Design review of a minibinder against EutS

The starting design is an 86-residue helical minibinder with no reliably predicted position on its target, the bacterial microcompartment shell protein EutS from Escherichia coli. None of these binders has been made or assayed, so all structures and binding effects are computed.

Target sequence: MDKERIIQEFVPGKQVTLAHLIAHPGEELAKKIGVPDAGAIGIMTLTPGETAMIAGDLALKAADVHIGFLDRFSGALVIYGSVGAVEEALSQTVSGLGRLLNYTLCEMTKS

Starting binder sequence: SNYEAARQQQIKYNIETLIEFIEVLFERLKHLPKDANKYKKILKKIGRLLNRLIEFIGQYKGDDAKEFLEIYERMKKKNEELIKNQ

Each step mutates the working design, the best binder so far, and is compared with it.

1. E20F+L49R is predicted to leave binding as poor as before. Trading an acid for an aromatic ring on helix 1 and a leucine for a positive charge on helix 2 yields no dependable placement. The start remains the working design.

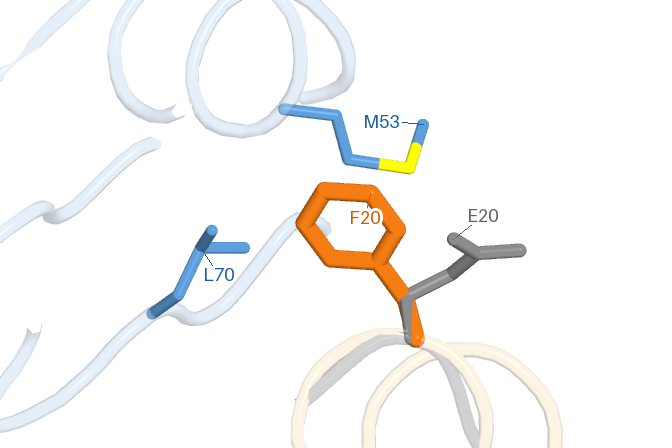
E20F near target Met53 and Leu70, with the old binder overlaid on the new pose (old side chain gray, new orange, target residues blue). Throughout, dashed lines are the polar contacts of just the one model drawn; the text follows the consensus of the predictions, so the two can differ.

2. R52Y makes no difference to the poor predicted binding. With either arginine or tyrosine at this helix 2 position, the binder's location is too uncertain for contacts to be read.

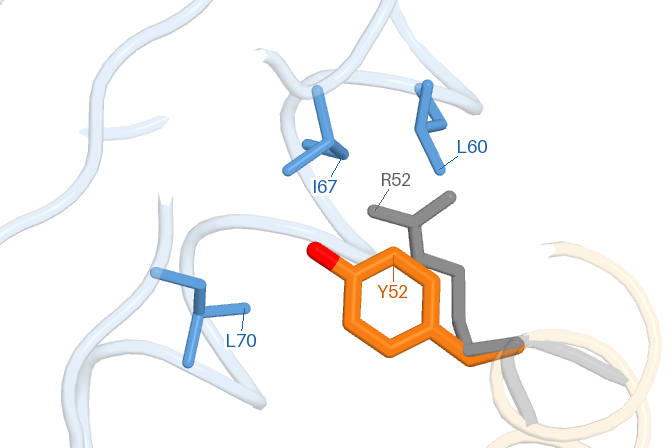
R52Y near target Leu60, Ile67 and Leu70, with the binders overlaid.

3. With L18V+K41S+L49K, predicted binding is equally poor. A smaller hydrophobic side chain on helix 1 and a relocated positive charge on helix 2 still leave the binder without a defined site.

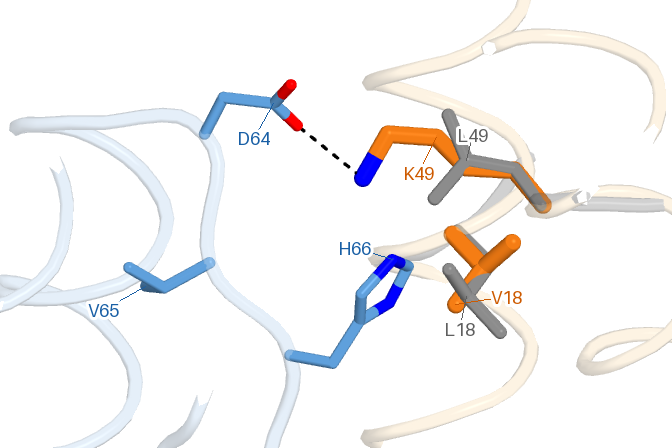
L49K and L18V near target Asp64, Val65 and His66, with the binders overlaid.

4. Q9E+G58K is predicted neither to improve nor to impair binding. The added acid on helix 1 and base on helix 2 do not settle the pose, so the start is retained.

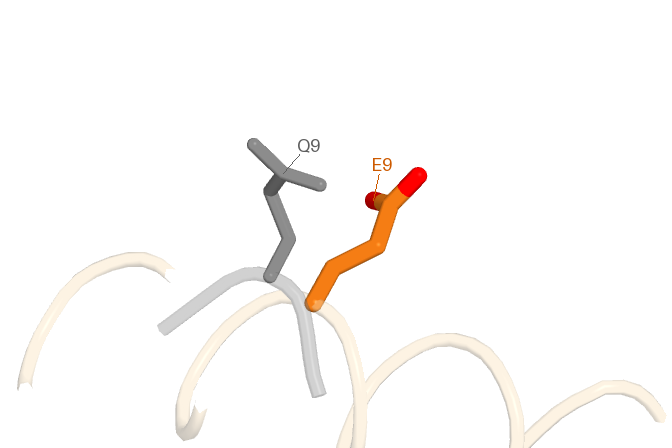
Q9E, with no target residue near enough to draw.

5. Y13S is predicted to improve binding greatly and gives the new working design. The binder now has a defined pose, with Ser13 on helix 1 just brushing target Lys32, Ile33 and Gly34. Serine contributes little contact itself, so removing the ring may ease the fit in this particular sequence.

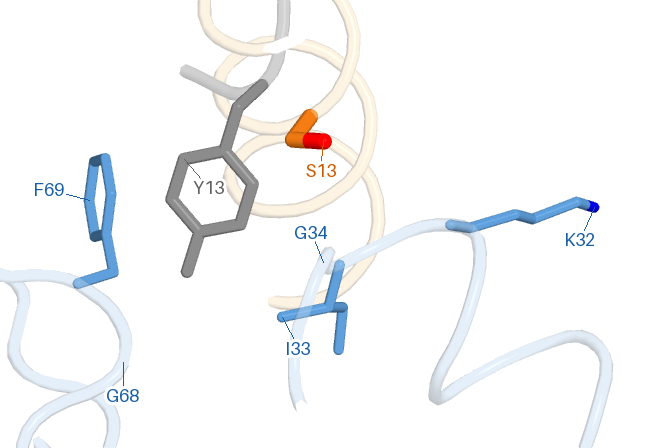
Y13S beside target Lys32, Ile33 and Gly34.

6. T17I is predicted to impair binding severely and is dropped. Both threonine and the larger, nonpolar isoleucine rest on target Phe69, but contacts shift along helix 1. Binder Phe21 loses target Met44 and Leu77, Glu20 replaces Glu16 against target Lys32 and forms a salt bridge, and Val24 reaches target Ile22. This rearrangement may account for the cost.

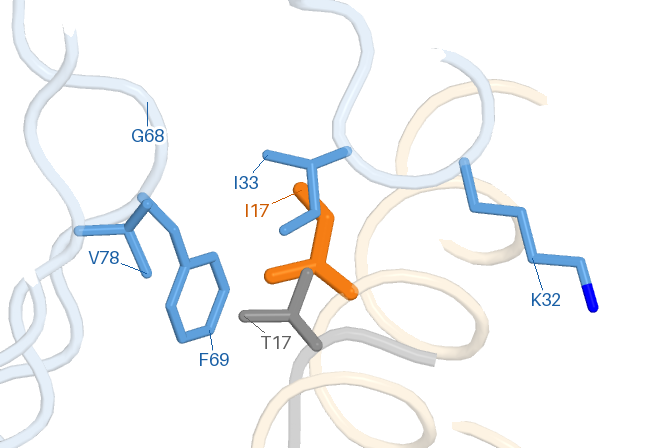
T17I among target Ile33, Phe69 and Val78.

7. For S13Y+N14K+K45Q, the prediction is greatly impaired binding, and the set is discarded. No reliable pose remains. Beforehand, binder Asn14 touches target Phe69, while Lys45 on helix 2 lies against target Thr45 and hydrogen-bonds to Thr47 and the backbones of Leu46 and Ser74. Neutral glutamine may be a poor substitute there, but the three mutations cannot be separated.

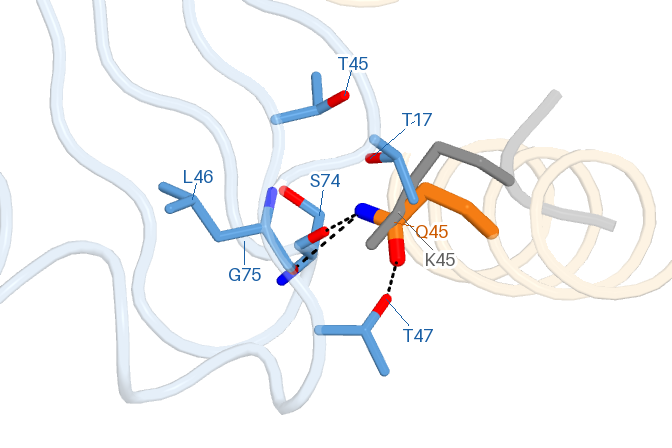
K45Q beside target Thr45, Leu46, Thr47 and Ser74.

8. S13Y+E16N+K84A is predicted to improve binding and is carried forward. The restored Tyr13 lies against target Lys32, Ile33 and Gly34. Binder Asn16 keeps glutamate's contact with target Lys32 and adds a hydrogen bond to its backbone, while position 84 on helix 3 has no lasting contact in either form. This design differs from the start only by E16N+K84A, so that pair makes Tyr13 acceptable, plausibly through the new bond.

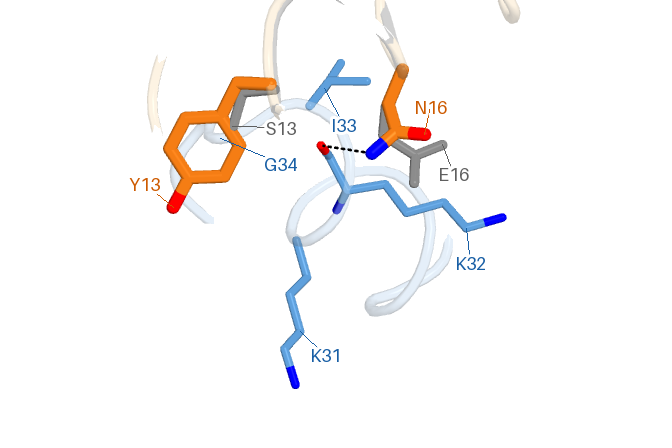
S13Y and E16N beside target Lys32, Ile33 and Gly34.

9. F21L+V24S+I42H is predicted to impair binding and is not kept. On helix 1, Phe21 spans target Ile43, Met44, Thr45, Ala76, Leu77 and Val78, whereas leucine reaches only Ile43. Binder Ser24 keeps target Leu18 but loses His20 and Ile43. Thinner coverage of these strands may outweigh the gains, which include a hydrogen bond from binder His42 to the target Thr17 backbone.

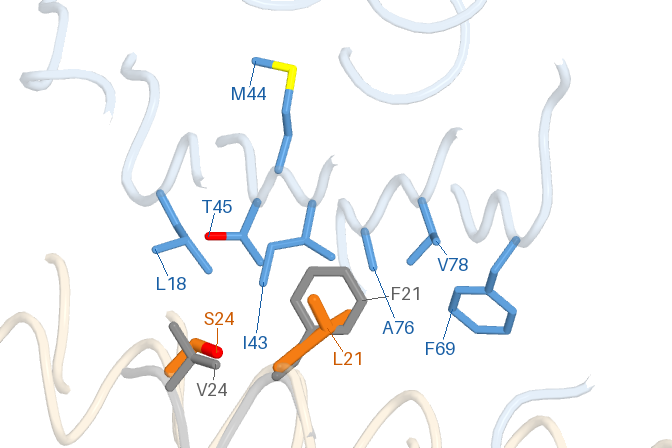
F21L and V24S over target Leu18, Ile43 and Val78.

10. N16G+L49H leaves predicted binding about the same, and the working design stands. On helix 2, Leu49 only touches target Ser74, whereas histidine hydrogen-bonds to Ser74 and Thr45 and touches Ala76. Binder Gly16 gives up target Lys32, and Tyr13 trades packing for backbone hydrogen bonds. Gains and losses may cancel.

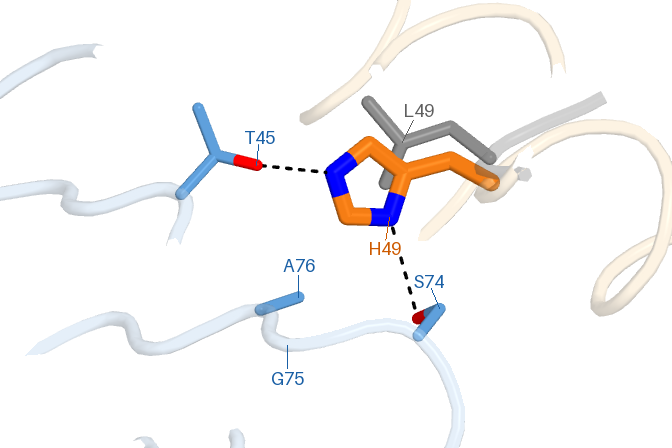
L49H beside target Thr45, Ser74 and Ala76.

11. V24E+K38L+K45H is predicted to impair binding sharply and is rejected. The binder adopts a different pose. Its residue 45 leaves the polar site around target Thr47 for Leu18, His20 and Thr109, its residue 24 moves to target Ile22, Pro25 and Leu29, and its Leu38 meets target Thr109. Putting a charge at a largely nonpolar contact or losing the Lys45 bonds could each explain the move.

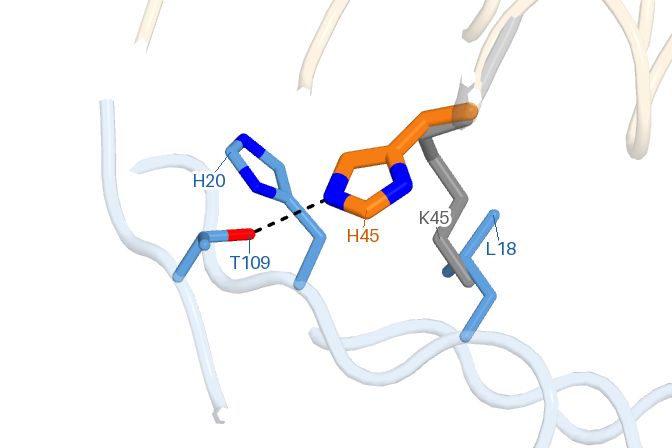
K45H near target Leu18, His20 and Thr109, with the binders overlaid.

12. Predicted binding holds about level with Y13N+K38W, which is not adopted. Lys38 on helix 2 only grazes the target, while tryptophan covers target Gln15 to Thr17 and Thr104 to Cys106. Binder Asn13 keeps target Ile33 and Gly34 but loses Lys32. The broader aromatic contact brings no net benefit in this pairing.

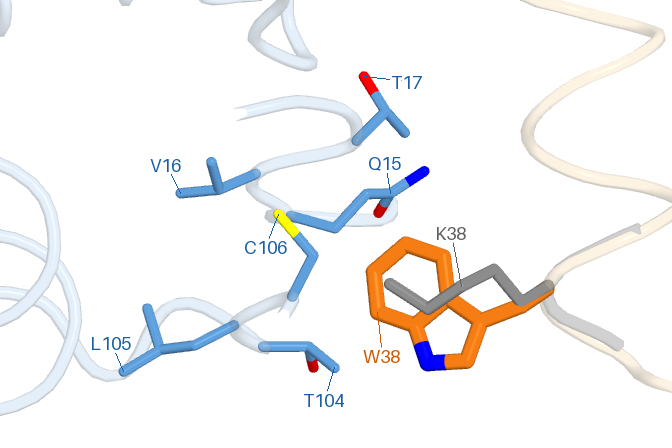
K38W between target Gln15 to Thr17 and Thr104 to Cys106.

13. T17F is predicted to impair binding heavily and is set aside. The ring keeps threonine's contacts with target Ile33 and Phe69 and adds Gly68 and Val78, but binder Leu49 and Arg52 both lose target Ser74. Bulk beneath helix 1 may therefore displace helix 2.

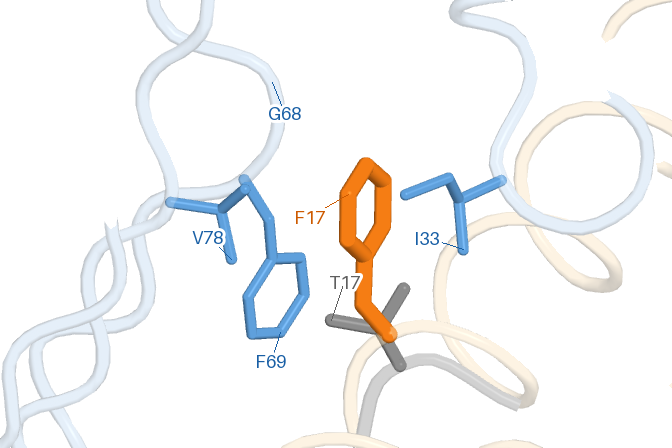
T17F among target Ile33, Gly68, Phe69 and Val78.

14. With F21I+R28P+K45Q, binding is predicted to be greatly impaired, so the working design stays. The pose becomes uncertain. Proline removes the hydrogen bond from binder Arg28 to target Thr109 and may distort helix 1, while glutamine again replaces the well-connected Lys45. The part played by F21I cannot be judged here.

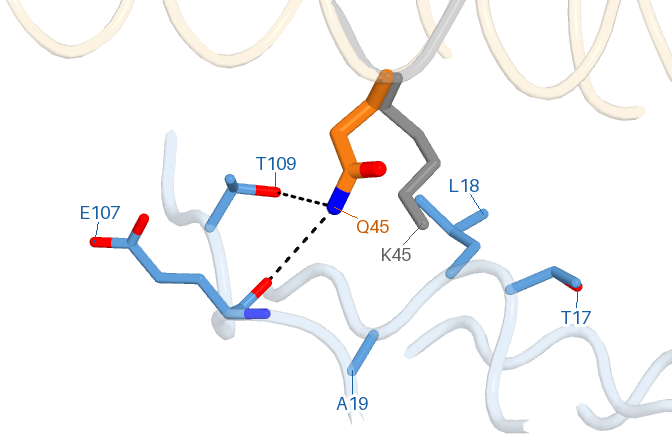
K45Q near target Thr17, Leu18 and Glu107, with the binders overlaid.

15. F21I+K41A is predicted to improve binding, and both mutations join the working design. Ile21 covers less than phenylalanine but holds the hydrophobic target residues Ile43, Phe69 and Val78. Ala41 on helix 2 only skims target Gln15, where lysine had rested. Binder Lys38 now hydrogen-bonds to target Gln15 and the Leu105 backbone, and binder Arg28 forms a salt bridge with target Glu107. The smaller side chains may allow these bonds, though neither can be credited alone.

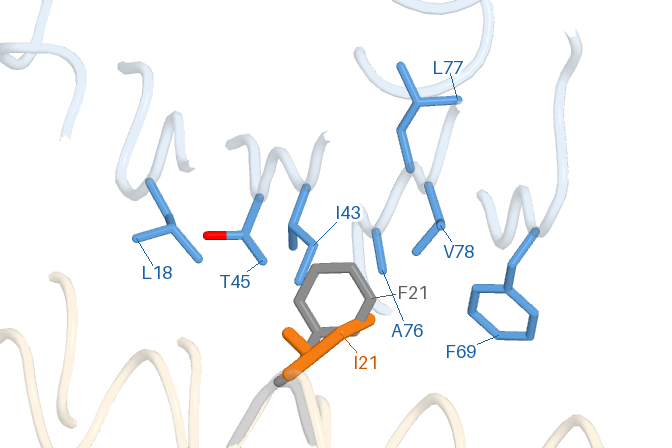
F21I over target Ile43, Phe69 and Val78.

16. L49S has little effect on predicted binding and is left behind. Serine makes only faint contact with target Ser74, where leucine had packed, and binder Lys38 loses its bond to target Leu105. Together with step 10, this suggests that position 49 is tolerant.

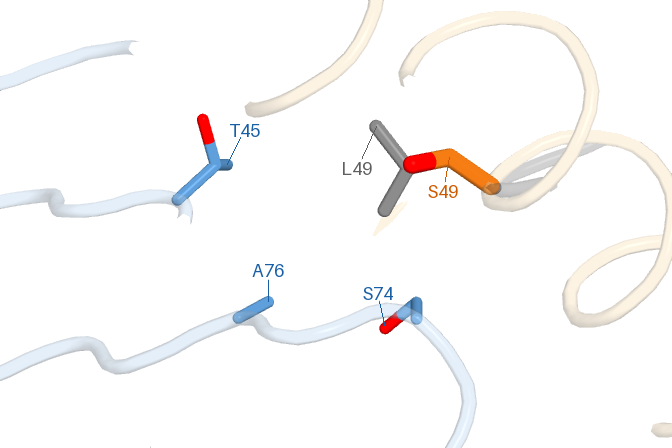
L49S beside target Thr45, Ser74 and Ala76.

17. T17Y+I21Y+R52H is predicted to impair binding severely and is dropped. The binder no longer has a dependable placement. Two large rings replace compact side chains that share target Phe69, which may crowd the interface, and histidine replaces the arginine paired with target Asp71. Any of these could contribute.

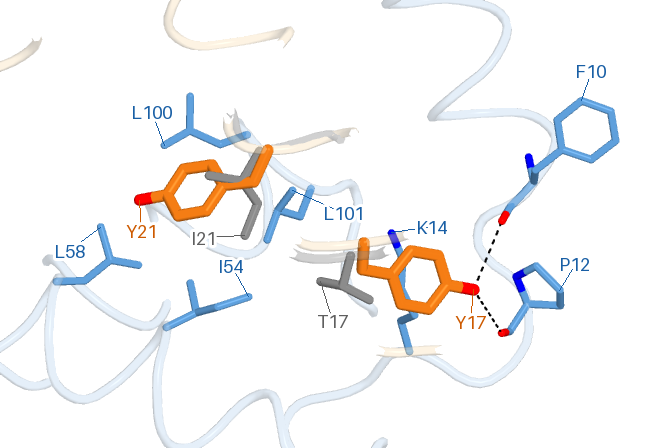
T17Y and I21Y near target Phe10, Ile54 and Leu58, with the binders overlaid.

18. N16D+L18W is predicted to leave binding essentially unchanged and is not retained. On helix 1, Trp18 keeps leucine's contact with target Phe69, reaches Asp71 and hydrogen-bonds to Ser74. Binder Asp16 still touches target Lys32 but, lacking asparagine's amide donor, loses the backbone bond. The effects may offset each other.

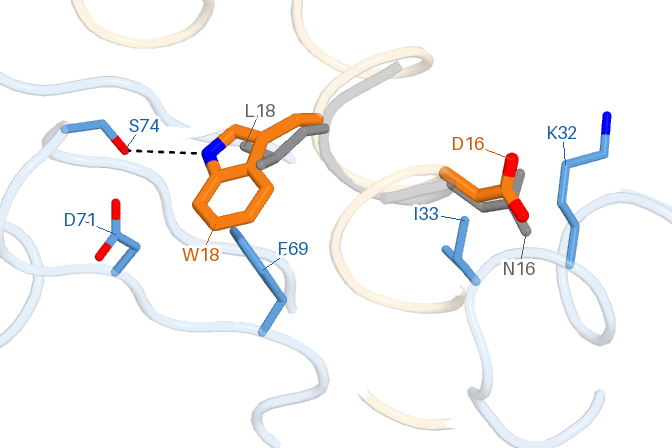
L18W and N16D near target Lys32, Phe69, Asp71 and Ser74.

19. Y13D+T17I+K38L gives about the same predicted binding, and the working design stands. Binder positions 13 and 17 keep their target partners, while Leu38 exchanges lysine's hydrogen bonds for packing against target Thr17 and Cys106. Isoleucine at 17 is tolerated here, unlike in step 6, so its effect seems to depend on the surrounding sequence. The contacts do not show why.

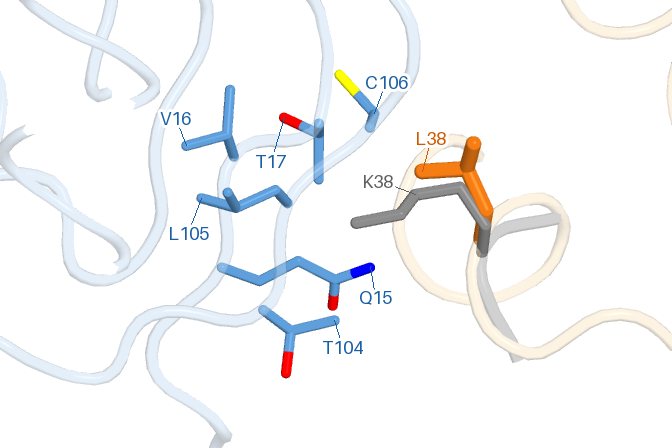
K38L beside target Gln15, Thr17, Leu105 and Cys106.

The best design overall comes from step 15. It differs from the start by E16N+F21I+K41A+K84A, has a confidently modelled interface and is predicted to bind far better.

Final sequence: SNYEAARQQQIKYNINTLIEIIEVLFERLKHLPKDANKYKAILKKIGRLLNRLIEFIGQYKGDDAKEFLEIYERMKKKNEELIANQ

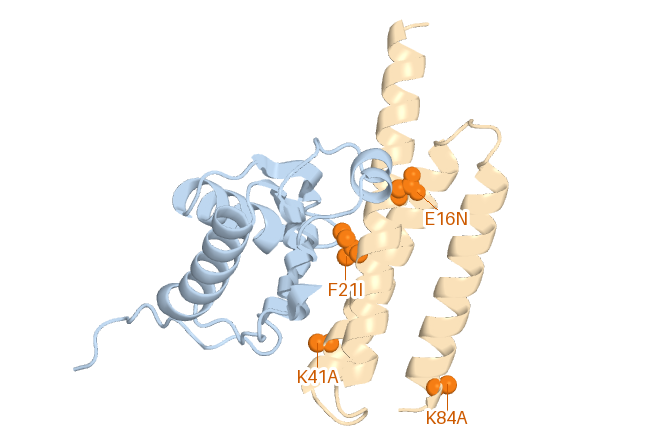
The final complex, with EutS pale blue, the binder pale orange and side chains that differ from the start as orange spheres.

On helix 1, the predictions favor compact side chains over the hydrophobic strands of EutS. Binder Thr17 sits on target Ile33 and Phe69, Ile21 on target Ile43, Phe69 and Val78, and Val24 and Leu25 on target Leu18. Polar contacts flank this patch, with a hydrogen-bond donor at binder position 16 for the target Lys32 backbone and Arg28 for target Glu107.

On helix 2, they favor long, basic side chains: Lys45 in the polar site formed by target Thr47 and the Leu46 and Ser74 backbones, and Arg52 opposite target Asp71. Every replacement of either comes with much poorer predicted binding, though always alongside other mutations. Binder positions 13, 18, 38 and 49 appear more permissive once the pose is established.

The predictions argue against aromatic bulk at binder position 17, where even isoleucine is risky, and more tentatively against polar residues at 24 or proline at 28. They favor preserving the fit of both helices over adding contact at any one position.